Mutating a nanobody against an iron ABC transporter ATP-binding protein

The target is an iron ABC transporter ATP-binding protein from Actinomyces.

Target sequence: MTRVLLLDDVSLHRGSTQILDHLSWRVDEGQHWVVLGPNGAGKTTAARIAGARLFPSSGAVEVLGRRLGRVDISELHPRIGLSSSAMASTFQAGDRVLDIVLSASYGRIGVWREEYEDKDTERATALLTALGSGALIERPWASLSSGERKRVEIARALMPDPELLILDEPASGLDVAGREQLLGALSQIVATPSSPTMIMVTHHLEEIPVGFTHALALRDGRAVGAGALDEVLTSSTMSAAFGLPLEIARDRGRFTARGLSGPAVRSGDHQS

Starting nanobody, numbered sequentially along the chain: EVQLVESGGGLVQAGGSLRLSCVASGITIDENLMAWYRQPPGNERDWVATIFEGGTRYADSVKGRFTVSRDNAKNTLYLQMNSLEPEDTATYYCWDYDFNIWGQGTLVTVSS

All structures and binding outcomes here are computed, not measured.

1. Q: Binder E53 forms salt bridges with target R14 and R48. Binder Y97 hydrogen-bonds to the target's G51 backbone and packs against its R53, I73, H77 and L82, while binder N100 also touches H77. Is E53D/Y97F/N100Y predicted to be enhancing, neutral or detrimental? A: Strongly detrimental. The variant has no reliable pose, so contacts cannot show which mutation is responsible.

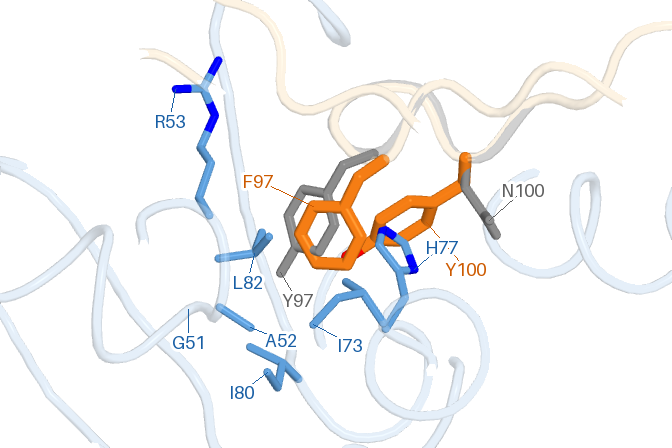
Y97F and N100Y overlaid on the earlier pose near target R53, I73 and H77, with old side chains gray, new ones orange and target residues blue. These views use one predicted model apiece and draw its polar contacts as dashes; the description keeps to bonds found in a majority of the models.

2. Q: Does predicted binding rise after Y97F alone, which removes the hydroxyl that bonds to target G51? A: No, it stays about flat, and the starting design is retained. F97 lies against target A52, I73, H77 and L82, and its backbone still bonds to H77. The hydroxyl seems dispensable.

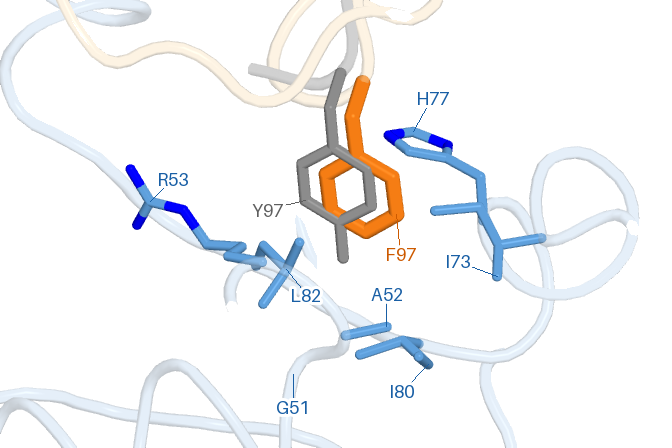
Y97F among target G51, A52, I73, H77 and L82.

3. Q: Binder F99, in CDR3, rests on target A86, M87 and T90. Would F99T be a step backward? A: No, it is a predicted step forward and becomes the running best. T99 keeps only the contact with target M87. Reduced packing does not explain the gain, though a smaller side chain may let the loop settle more comfortably.

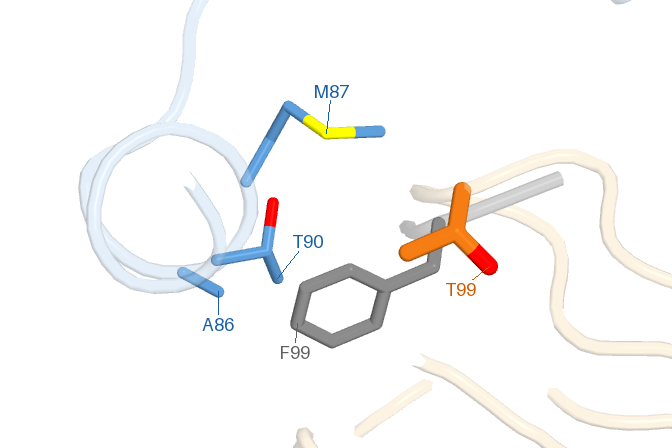
F99T beside target A86, M87 and T90.

4. Q: In CDR2, binder F52 packs against target L54 and F55, while binder R57 touches F55 and bonds to the target's P56 backbone. Binder Y97 sits against target I73 and H77. Is F52T/R57G/Y97F expected to at least match the running best? A: Yes, it surpasses it, and all three mutations carry forward. T52 preserves the packing and adds a hydrogen bond to the target's F55 backbone. G57 only grazes the target, F97 keeps the ring's packing, and binder W47 gains target V71. Since Y97F was neutral earlier, the smaller CDR2 residues probably help, though their contributions cannot be separated.

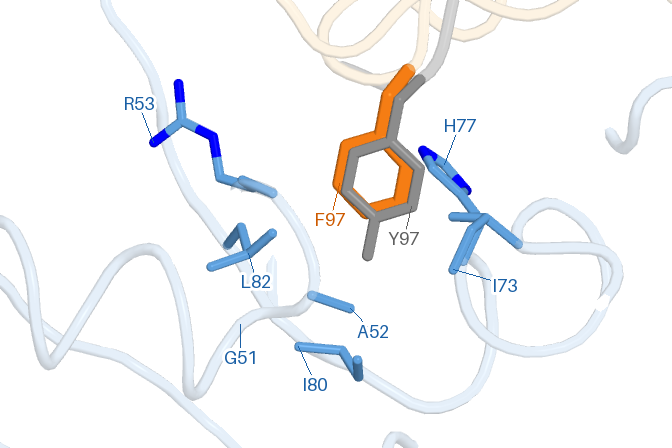
The Y97F mutation of this variant, with target R53, I73, H77 and L82.

5. Q: Binder I27, in CDR1, brushes target A86 and S89, binder E53 pairs with target R14, and binder G54 skims target L12 and the L54–S57 loop. What happens to modelled binding with I27L/E53D/G54K? A: It gets much weaker, and no dependable pose emerges. Aspartate may be too short for the salt bridge, or lysine may crowd the loop, but neither is tested alone.

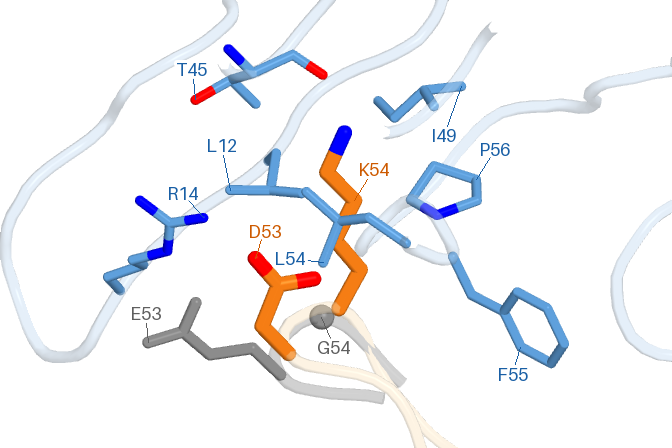
G54K and E53D overlaid on the earlier pose near target L12, R14 and L54.

6. Q: Binder T52 bonds to the target's F55 backbone, and binder N100 leans on target H77. Would predicted binding be better or worse after T52R/N100W? A: Far worse. The binder cannot be placed with confidence. Both replacements add bulk, so crowding at either site is plausible.

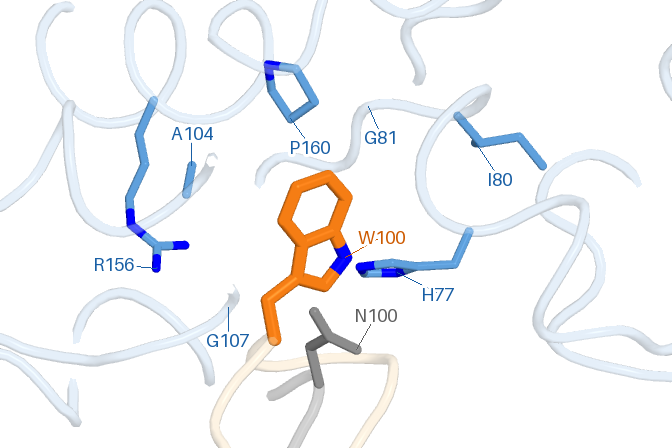
N100W with target H77, I80 and G107.

7. Q: Binder T52 also packs against target L54 and F55. Classify the predicted effect of T52D on affinity: enhancing, neutral or detrimental? A: Strongly detrimental. D52 gains a salt bridge to target R70 but gives up the L54 contact and the F55 backbone bond, and binder E53 no longer packs against target R14. The new charge pair apparently cannot replace threonine's fit against this partly hydrophobic loop.

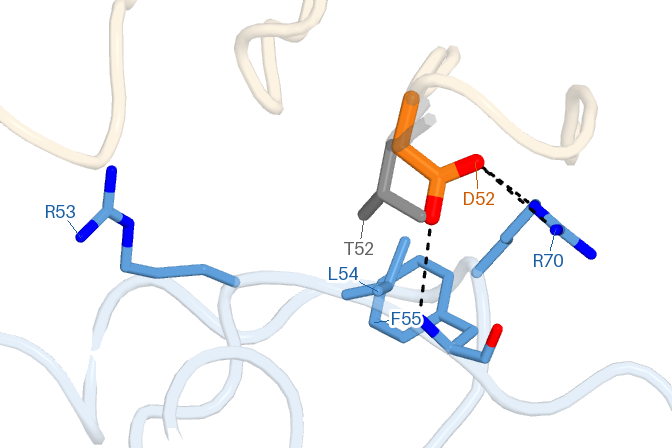
T52D with target R53, L54, F55 and R70.

8. Q: Binder G54, G55 and T56 all lightly touch target F55. Does computed binding rise after G54I/G55W/T56V? A: No, it falls sharply. I54 reaches target L12 and W55 meets target F55 and G69, while V56 has no steady partner. Meanwhile, the binder's framework residues Y37 and W47 lose contacts with target S74 and V71, respectively. Extra bulk in CDR2 may shift the whole binder.

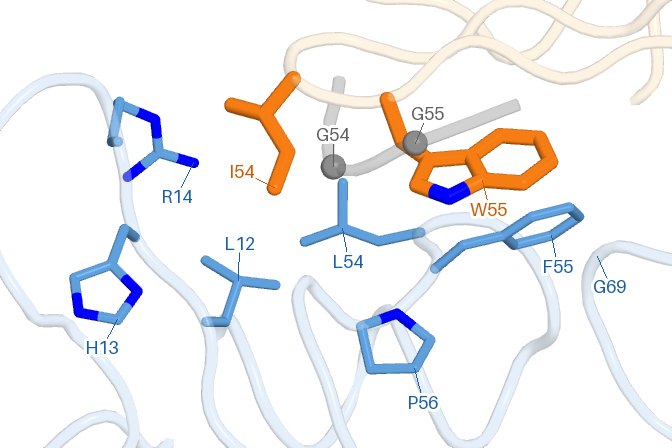
G54I and G55W near target L12, F55 and G69.

9. Q: Binder Y58 scarcely reaches target G69, and binder F97 packs against target R53, I73, H77 and L82. Would Y58W/F97L set the binder back? A: No, predicted binding improves, making this the running best. W58 forms a backbone-to-backbone hydrogen bond with target G69, and L97 retains packing with target R53 and H77. Binder G54, G55 and N100 gain hydrogen bonds to target S57, F55 and G107, respectively. Closer seating of CDR2 may outweigh the lost packing, but neither mutation can take sole credit.

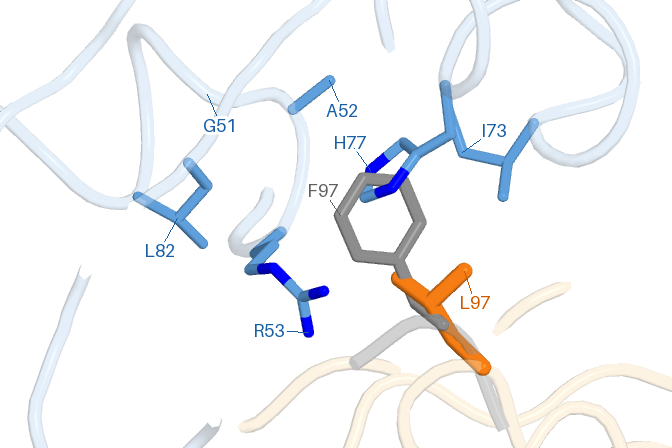
F97L among target R53, I73, H77 and L82.

10. Q: Binder G55 now pairs its backbone with that of target F55. A replacement should be at least as good as the running best. Does G55Y clear that bar? A: No, it is predicted to fall far short. Y55 packs against target F55 and G69, but the backbone pairing disappears, as does binder T52's bond to F55. Glycine probably permits a close approach or loop shape that tyrosine cannot.

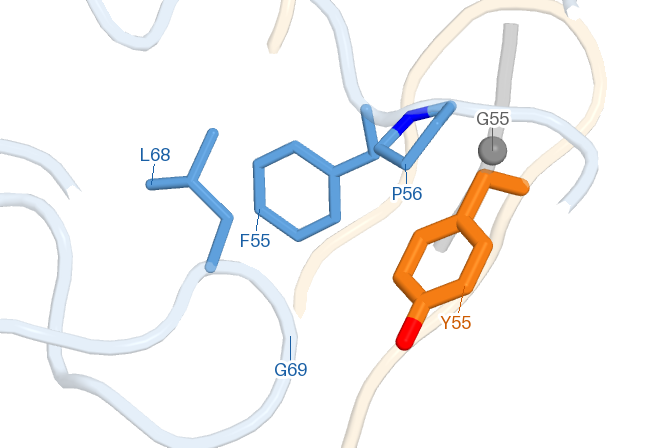
G55Y beside target F55, P56 and G69.

11. Q: Binder T52 holds target L54 and F55, and binder L97 contacts target R53 and H77. What happens to expected binding with T52W/L97T? A: It gets weaker. W52 touches target F55 and G69 and bonds to the backbone of P56 instead of F55. T97 packs only against target I73, and binder T50 loses target F55. Either mutation could account for the decline.

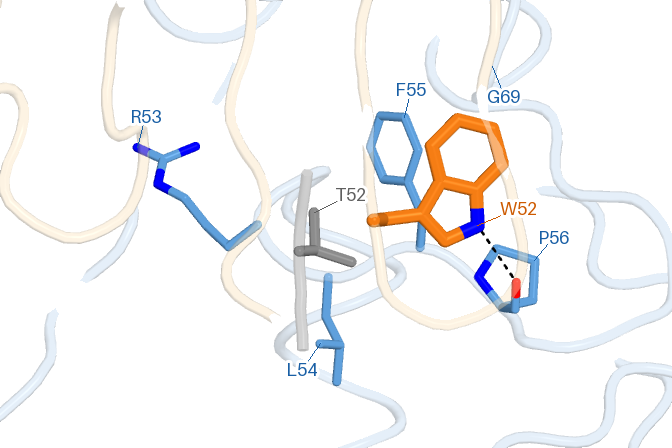
T52W with target L54, F55, P56 and G69.

12. Q: Starting from those same T52 and L97 contacts, would the nanobody bind better or worse after T52R/L97T? A: Far worse, by prediction, with no trustworthy pose. Only position 52 differs from the previous variant, so arginine appears less tolerable than tryptophan. Its long, positive side chain may suit a site near target R53 and R70 poorly.

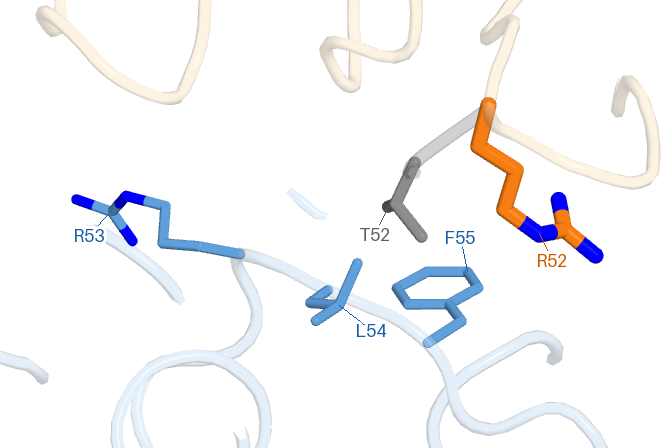
T52R near target R53, L54 and F55.

13. Q: Binder L33, in CDR1, lies against target R53 and I73, while binder I101, in CDR3, has no lasting target contact. Is L33W/I101E enhancing, neutral or detrimental to modelled affinity? A: Strongly detrimental. W33 spreads onto target A52, L54 and F55, yet binder E31, Y37 and G55 lose hydrogen bonds to the target. The larger ring may wedge the surfaces apart, although E101, still without a partner, could act indirectly.

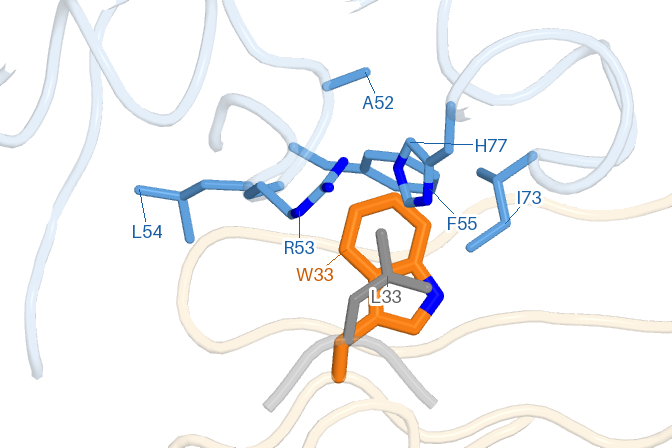
L33W among target A52, R53, L54, F55 and I73.

14. Q: Binder T56 and G57 just brush target F55 and G69. Does predicted binding rise after T56L/G57R? A: No, it drops steeply. R57 packs against both target residues and L56 makes no stable contact, while binder G54 and G55 lose their backbone hydrogen bonds. Restoring arginine may prop CDR2 away from the target, though T56L could contribute.

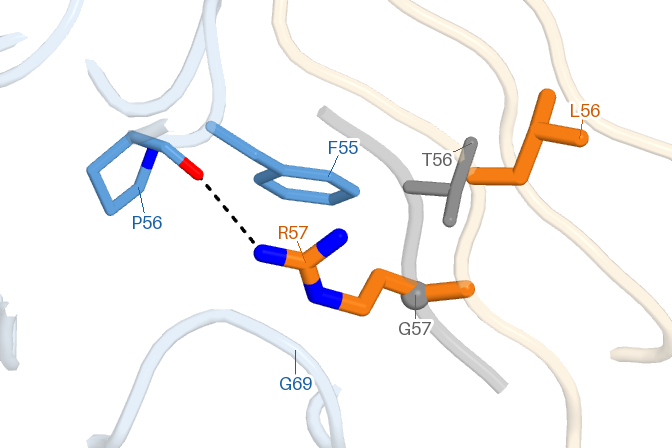
G57R and T56L beside target F55, P56 and G69.

The best design overall is variant 9, which carries F52T/R57G/Y58W/Y97L/F99T and is predicted, with a confident pose, to bind far better than the start.

Final sequence: EVQLVESGGGLVQAGGSLRLSCVASGITIDENLMAWYRQPPGNERDWVATITEGGTGWADSVKGRFTVSRDNAKNTLYLQMNSLEPEDTATYYCWDLDTNIWGQGTLVTVSS

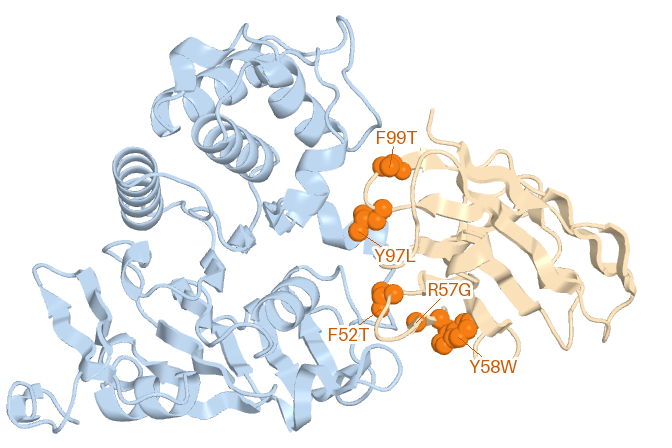
The final complex, with the target pale blue, the binder pale orange and side chains that differ from the start as orange spheres.

The predictions favor a compact CDR2 lying close against the target's L54–S57 loop. That means small, neutral threonine at binder position 52 and glycines at 54, 55 and 57, with binder E53 reaching target R14 and R48 and the W58 backbone meeting target G69.

In CDR3, they favor a hydrophobic residue at 97 against target R53 and H77, and threonine over phenylalanine at 99. Binder L33 packs against target R53 and I73. Binder Y37, W47 and W95 cover the target's R70–S74 stretch and binder D98 pairs with target R53, though these four are never varied.

The changes to avoid are charge or bulk at binder position 52 and a large ring at 55. Larger residues at 33, 54 and 57, and a shorter acid at 53, are also suspect, though the evidence comes only from combined mutations. Here, added packing repeatedly accompanies weaker predicted binding when it costs existing hydrogen bonds.